# Mutating a nanobody against a DUF4406 domain-containing protein

The target was a DUF4406 domain-containing protein from Eubacteriales.

Target sequence: MKLVYICSRYRADATHTVEEAVDSALYACSVAISKGYAPIAPHLYLPRCLDDNEPAERAAGTAAGLAFLAVCDEVWQWGKTITEGMAAELARAKELGIPIKVYNTLGIPYEQWNSVKLANDPAYIAECRKAGREL

Starting nanobody, numbered sequentially: EVQLVESGGGLVQPGGSLRLSCAASGFTFSSSDMSWVRQAPGKGLEWVSAIHKNGRGKNYADSVKGRFTISRDNSKNTLYLQMNSLRAEDTASYYCARIDFTDPPRMVWGQGTLVTVSS

Backbone model:
């Protein structure tokens, strides 16, 4: 089973909460499972045992996350917006030659998004209905 | 035969709210990840939000974070999108969609419901 590092935001800002970041990372993990990956998202648990407001503890958490990243087969960049923490993770992945795949927040690779059919294509809808499931 | 039927669209003033509903049938709703996508007039398809089958994992596009809330009721086979603080740029046809994480990935979506945000 391949390991994937979920590279997504954690820290709150004016437009993002920690709860939203956790919900997003959980969704990314579920997508990884559905594709046969074992997801690693240390920002789901490390902040629960570290004080992210203390610089030394934040640095220790970052170092621990990078250690997990180093053993992953892939890194998934979750969304186009790259935070400071994500930038460090993506840079490390590049240093180690670990492939990075960029996903939109529905869990679809950005390069495949433009191939999604418009909702008003009756032939495509009819084919999906005939198949009944997961075409 | 998969059916996704959206409702709740309409005309609303900027700053207003709407709640979209999507009635699902023809598949096991509680086993499917669901999403909302939208298409503004003359523009390409834009992703809006997704929700995991158990209702806890959720994502939003940056353009709607803090204003829109996705939810689901698996006992009623229904997906929801609560839209608050609506803006003119939210004007679009909104589509309820089931996401299939195949290779390549596919989306099965309904007929859509039109949301118009205008003074």
């Amino acid at each position: 089973m391949k390991l994937v590092y979920i590279c997504s935001r954690y820290r709150a800002d004016a437009t993002h909460t920690v709860e939203e970041a956790v919900d997003s990372a959980l969704y990314a993990c579920s997508v990884a499972i559905s594709k046969g990956y074992a997801p690693i998202a240390p920002h789901l648990y490390l902040p629960r045992c570290l004080d992210d407001n203390e610089p030394a503890e934040r640095a220790a958490g970052t170092a621990a996350g990078l250690a997990f990243l180093a053993v992953c087969d892939e890194v998934w960049q979750w969304g186009k917006t790259i935070t400071e923490g994500m930038a460090a993770e993506l840079a490390r992945a590049k240093e180690l030659g670990i492939p990075i795949k960029v996903y939109n927040t529905l869990g679809i690779p950005y390069e495949q998004w433009n191939s999604v059919k418009l909702a008003n294509d009756p032939a495509y809808i009819a084919e999906c209905r005939k198949a009944g499931r997961e075409l | 035969e998969v059916q996704l039927v959206e409702s709740g669209g309409g005309l609303v003033q900027p700053g207003g709210s709407l709640r979209l509903s999507c009635a699902a049938s023809g598949f096991t709703f509680s086993s499917s990840d669901m999403s909302w996508v939208r298409q503004a007039p003359g523009k390409g398809l834009e992703w809006v939000s997704a929700i995991h089958k158990n209702g806890r994992g959720k994502n939003y596009a940056d353009s709607v974070k803090g204003r829109f809330t996705i939810s689901r009721d698996n006992s009623k086979n229904t997906l929801y999108l609560q839209m608050n603080s609506l803006r003119a740029e939210d004007t679009a046809s909104y589509y309820c969609a089931r996401i299939d994480f195949t290779d390549p990935p596919r989306m099965v979506w309904g007929q859509g419901t039109l949301v118009t945000v205008s003074s």

Every structure and binding outcome here came from computation rather than experiment.

Step 1. P104Q+M107F changed two CDR3 residues: P104 grazed target Q112, and M107 lay against target L106, I108, W113 and V116. Relative to the starting design, the pair greatly weakened the predicted association. No reliable pose emerged. A rigid ring may have fitted poorly where flexible methionine sat, though losing the proline could also have mattered.

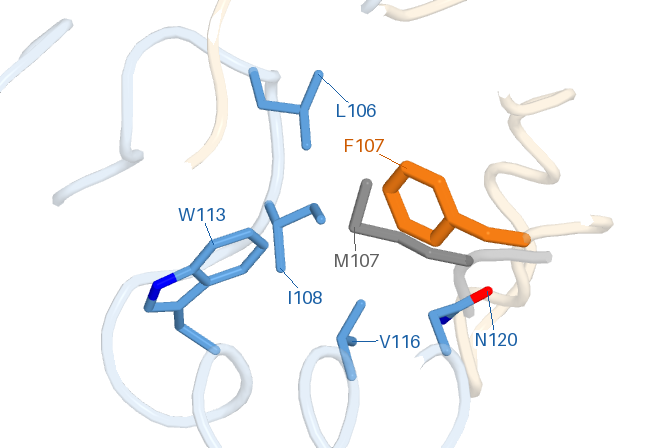
M107F with target L106, I108, W113 and V116, showing the old side chain in gray, the new in orange and target residues in blue. Dashes in these pictures mark polar contacts in a single prediction; the text follows the consensus of the predictions, so the two can differ.

Step 2. F101H+R106E also altered CDR3, where F101 touched target V31 and G107 and R106 had no lasting contact. Benchmarked against the start, the variant ranked higher for predicted binding and became the incumbent. H101 kept both contacts and added target K35, while E106 brushed target V116. A more polar ring may have suited this partly polar patch, but the charge reversal could have contributed too.

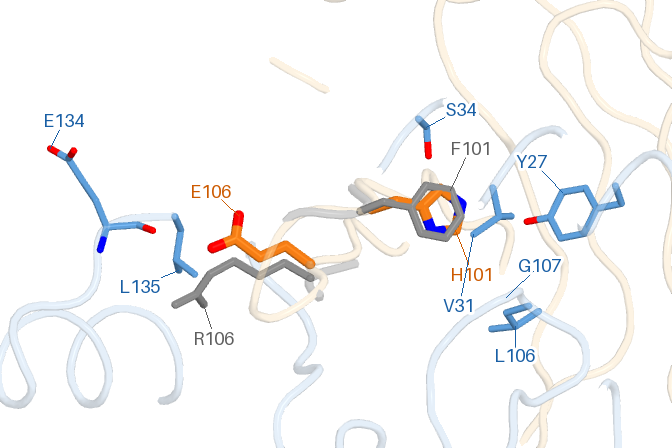
F101H+R106E with target Y27, V31, S34, G107 and E134.

Step 3. In N59Q+V108F, CDR2's N59 had hydrogen-bonded to target S24 and T105, and CDR3's V108 had rested on target N120. Together, the mutations gave a severely compromised predicted affinity. Q59 bonded to target S24 and W78 but lost the T105 bond, and F108 moved to target A119. The contacts did not clearly explain so large a drop.

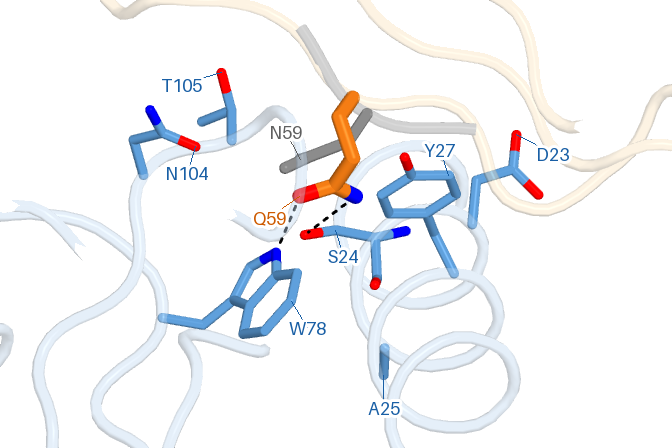
N59Q with target S24, Y27, W78 and T105.

Step 4. G55H+M107F replaced a CDR2 glycine with no steady contact and the methionine that touched target L106, W113 and V116 and paired backbones with A119. Predicted affinity fell far below the incumbent's. H55 found no partner, and F107 lost target W113 and the A119 pairing. The binder shifted, breaking framework hydrogen bonds to target T105 and T81, perhaps to make room for the ring.

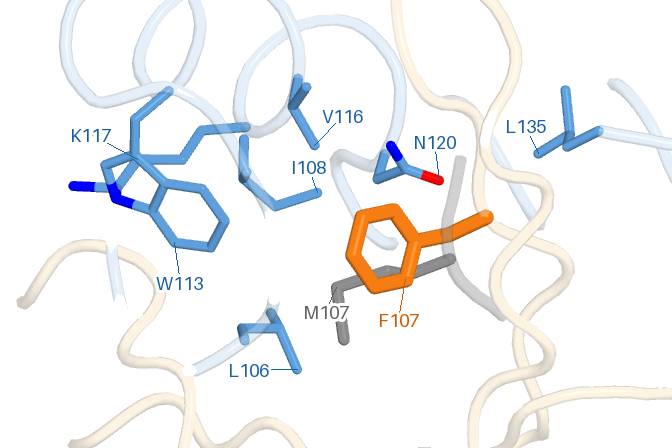
M107F with target L106, I108, W113, V116 and N120.

Step 5. R56Q+E106D changed two peripheral residues, CDR2's R56 skimming target D23 and CDR3's E106 skimming target V116. The pair left the modelled hold looser than the incumbent's. Q56 still grazed D23, but D106 lost contact, and binder M107 and W109 lost backbone bonds to target A119 and N120. The shorter acid may have unsettled this end of CDR3.

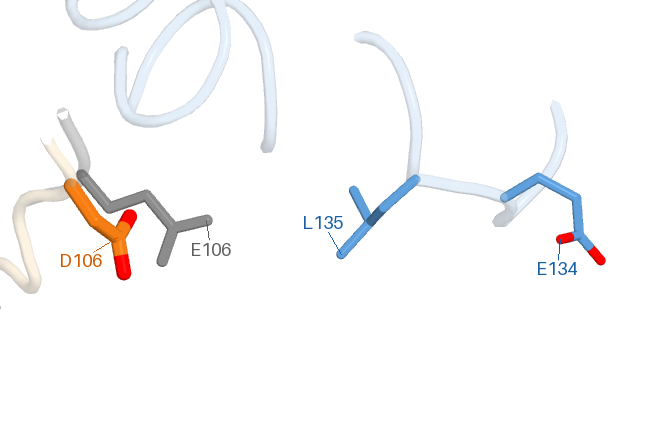
E106D with target E134 and L135.

Step 6. I99F+H101L+M107F changed three CDR3 contacts: I99 on target L106, H101 on target V31, K35 and G107, and M107 on target L106, W113 and V116. Relative to the incumbent, the predicted association was much weaker, with no dependable pose. Two new rings around target L106 may have crowded it, though no single mutation could be blamed.

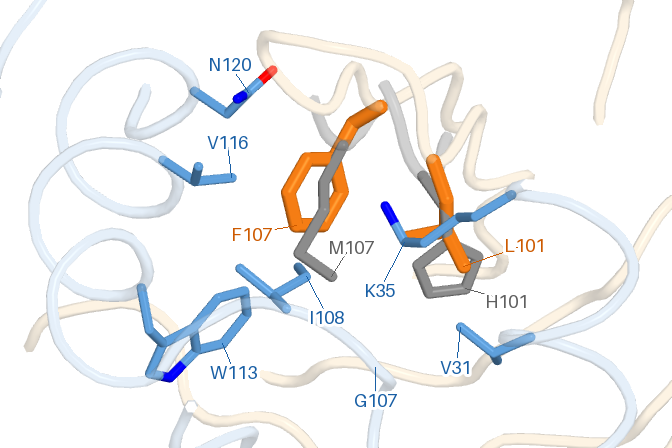
M107F and H101L with target V31, K35, G107, W113 and V116.

Step 7. A50V+N59S+M107Q altered CDR2's A50, which sat against target Y27 and L106, along with N59, bonded to target S24 and T105, and M107, beside target W113 and V116. The variant ranked far below the incumbent for predicted binding. V50 kept its partners, but S59 lost its hydrogen bonds and Q107 left target L106 and V116 as the binder shifted. Serine was probably too short, and glutamine too polar for that hydrophobic patch.

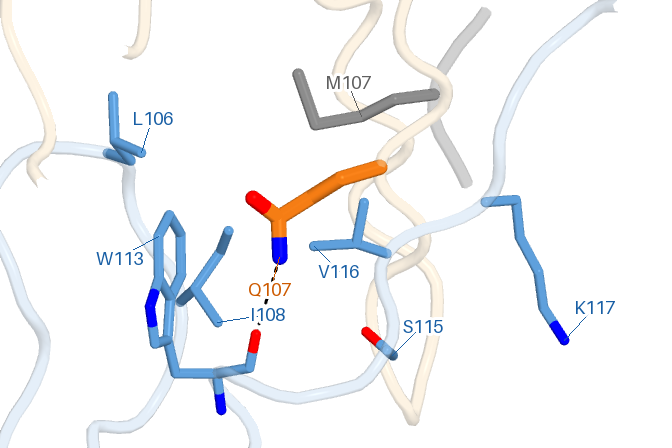
M107Q with target L106, I108, W113, V116 and K117.

Step 8. R56E+I99F reversed a charge that grazed target D23 and enlarged the isoleucine lying on target L106. The resulting predicted affinity was badly compromised, and no trustworthy pose was found. Repulsion from D23 and crowding at L106 were both plausible causes.

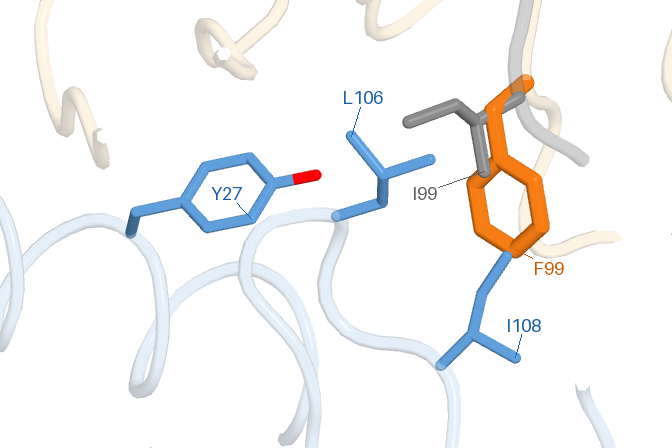
I99F, laid onto the earlier design's pose, with target Y27, L106 and I108.

Step 9. D103Y+V108Q replaced CDR3's hydrogen bond donor-seeking aspartate, which bonded to target Q112, and the valine resting on target N120. Predicted affinity fell steeply against the incumbent. Y103 only brushed target K35, Q108 hardly reached N120, and binder W109 lost its backbone bond to N120. Trading defined contacts for glancing ones likely explained the loss.

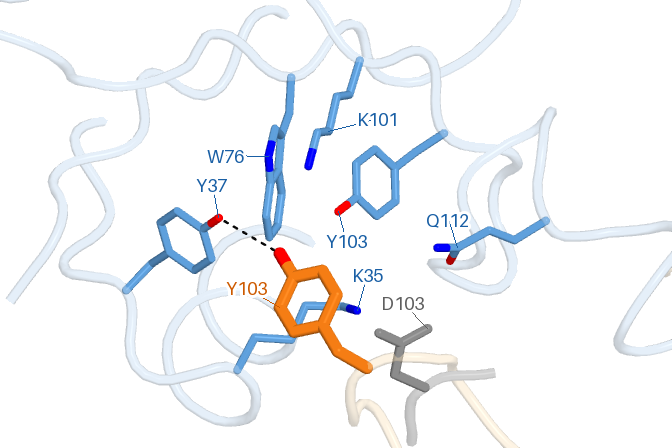
D103Y with target K35, Y37 and Q112.

Step 10. In I51P+P105A+E106S, CDR2's I51 had grazed target Y27, P105 had nestled against target I108 and Q112, and E106 had brushed target V116. The trio left the modelled hold far looser. P51 touched target Y27 and L106, but A105 and S106 made no steady contact. The binder shifted, and framework W47 lost target N104, T105 and Y110. Removing one proline and adding another may have reshaped both loops.

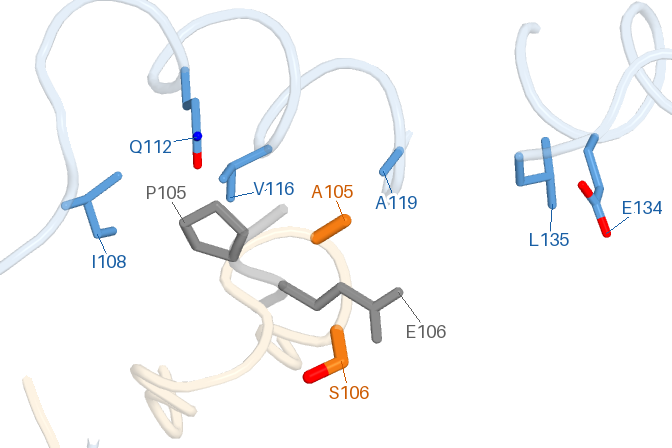
P105A+E106S with target I108, Q112, V116 and A119.

Step 11. G57A+P105T changed a CDR2 glycine lightly touching target D23, L26 and Y27, and the proline on target I108 and Q112. Relative to the incumbent, they sharply weakened the predicted association. A57 settled against L26 and Y27, but the threonine left the proline's partners for target A119, and binder W47 lost target T105 and Y110. Proline's rigidity may have been holding CDR3 in place.

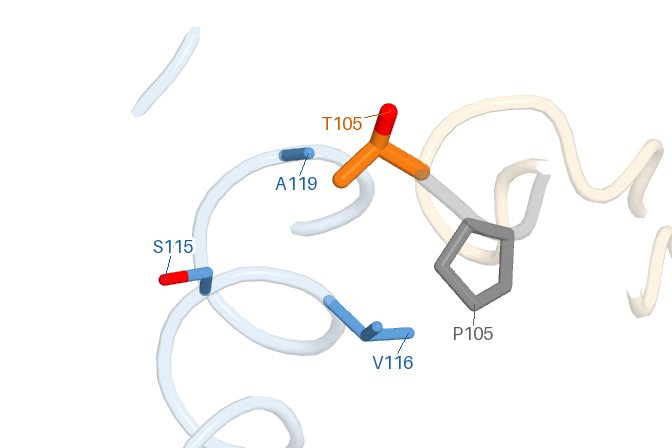
P105T with target S115, V116 and A119, with the old binder laid onto the new pose.

Step 12. D33S+H101S+D103E altered CDR1's D33, which grazed target Y27, plus H101 on target V31, K35 and G107, and D103, bonded to target Q112. Benchmarked against the incumbent, the variant ranked far lower for predicted binding and had no credible pose. Serine probably could not cover the surface that a ring had, though the other mutations may have added to the loss.

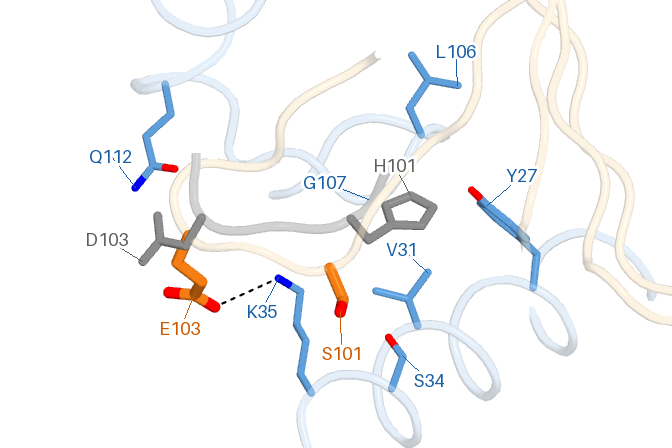
H101S and D103E with target V31, K35, G107 and Q112.

Step 13. I99L+P105F swapped the isoleucine on target L106 for its isomer, and the proline on target I108 and Q112 for an aromatic. Introduced together, they left predicted affinity heavily compromised, without a reliable pose. Like the earlier replacements of P105, phenylalanine removed a backbone constraint that the loop may have needed.

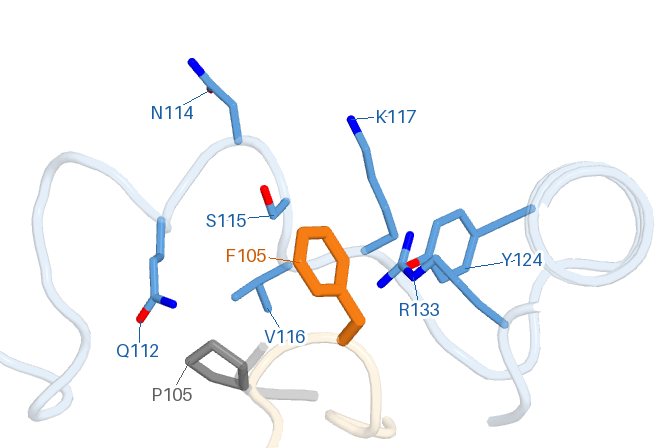
P105F, laid onto the earlier design's pose, with target Q112, V116, K117 and Y124.

Step 14. N59D+H101Y+T102S changed N59, bonded to target S24 and T105, H101, against target V31, K35 and G107, and T102, which skimmed K35. Predicted affinity rose, and this variant became the incumbent. D59 hydrogen-bonded to target S24 and W78, while S102 made no steady contact. Y101 gave up K35 but kept V31 and G107, and bonded to target Y27 and the L106 backbone. Aspartate offered acceptors at asparagine's length and tyrosine a hydroxyl on a ring, so either may have driven the gain.

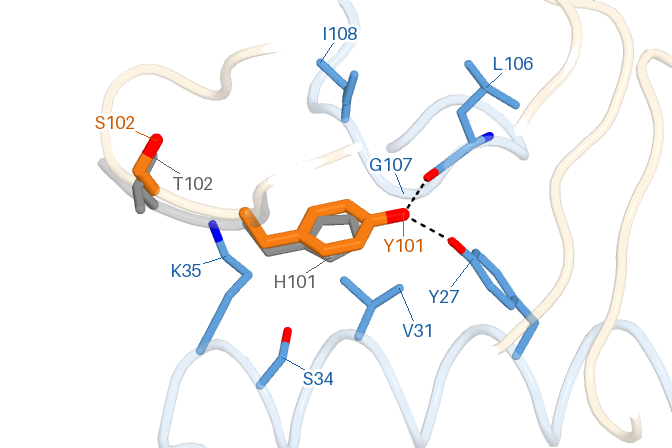
H101Y+T102S with target Y27, V31, K35, L106 and G107.

Step 15. K58W+D59A+M107Y replaced CDR2's K58, which paired backbones with target D23 and S24, D59, bonded to target S24 and W78, and M107, which touched target W113 and V116 and paired backbones with K117 and A119. The modelled hold was far looser than the incumbent's, and no convincing pose remained. Alanine could not make aspartate's bonds, and the bulky rings may have disturbed both backbone pairings.

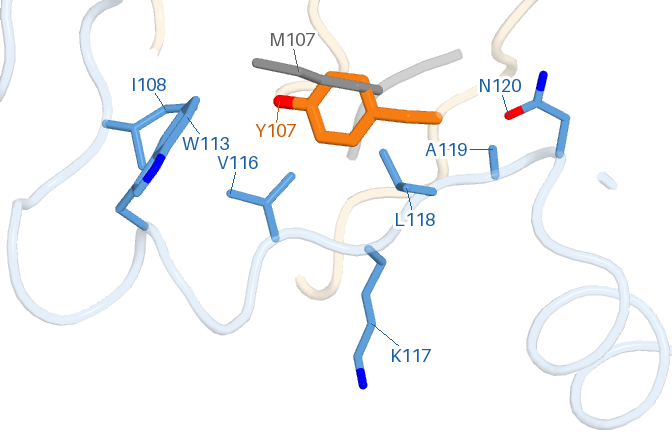
M107Y, laid onto the earlier design's pose, with target W113, V116, K117 and A119.

The best design came from step 14. It carried N59D, F101Y, T102S and R106E, and its predicted binding was far better than the start's.

Final sequence: EVQLVESGGGLVQPGGSLRLSCAASGFTFSSSDMSWVRQAPGKGLEWVSAIHKNGRGKDYADSVKGRFTISRDNSKNTLYLQMNSLRAEDTASYYCARIDYSDPPEMVWGQGTLVTVSS

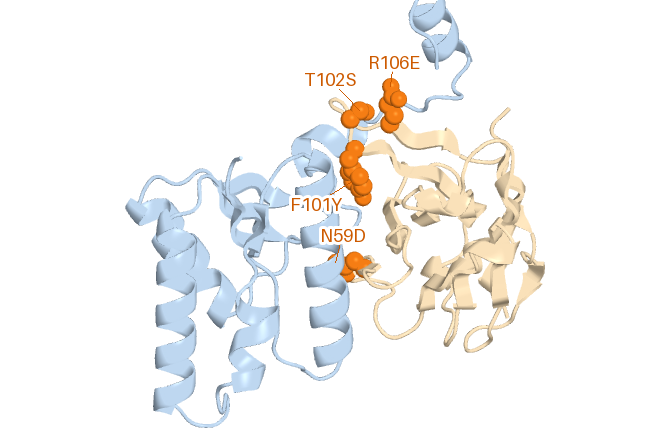
The final complex, with the target in pale blue, the binder in pale orange and side chains that differ from the start as orange spheres.

Because mutations always came in groups, the preferences at single positions were inferences. The predictions favored a short hydrogen-bond acceptor at binder position 59, facing target S24 and W78, and a ring with a polar group at 101, near target Y27 and V31. They also favored glutamate at binder position 106, which reached target Y124 in the final model.

The rest of the interface depended on fit. Binder W47, A50 and I99 surrounded target L106, while L45, W47 and flexible M107 met target W113. Backbone bonds tied binder K58 to target D23 and S24, and binder P105, M107 and W109 to the target's K117–N120 loop. The predictions favored keeping these residues, along with binder D103 and V108, and avoiding a ring or amide at 107, a non-aromatic side chain at 101, and the replacements tried for I99 and P105.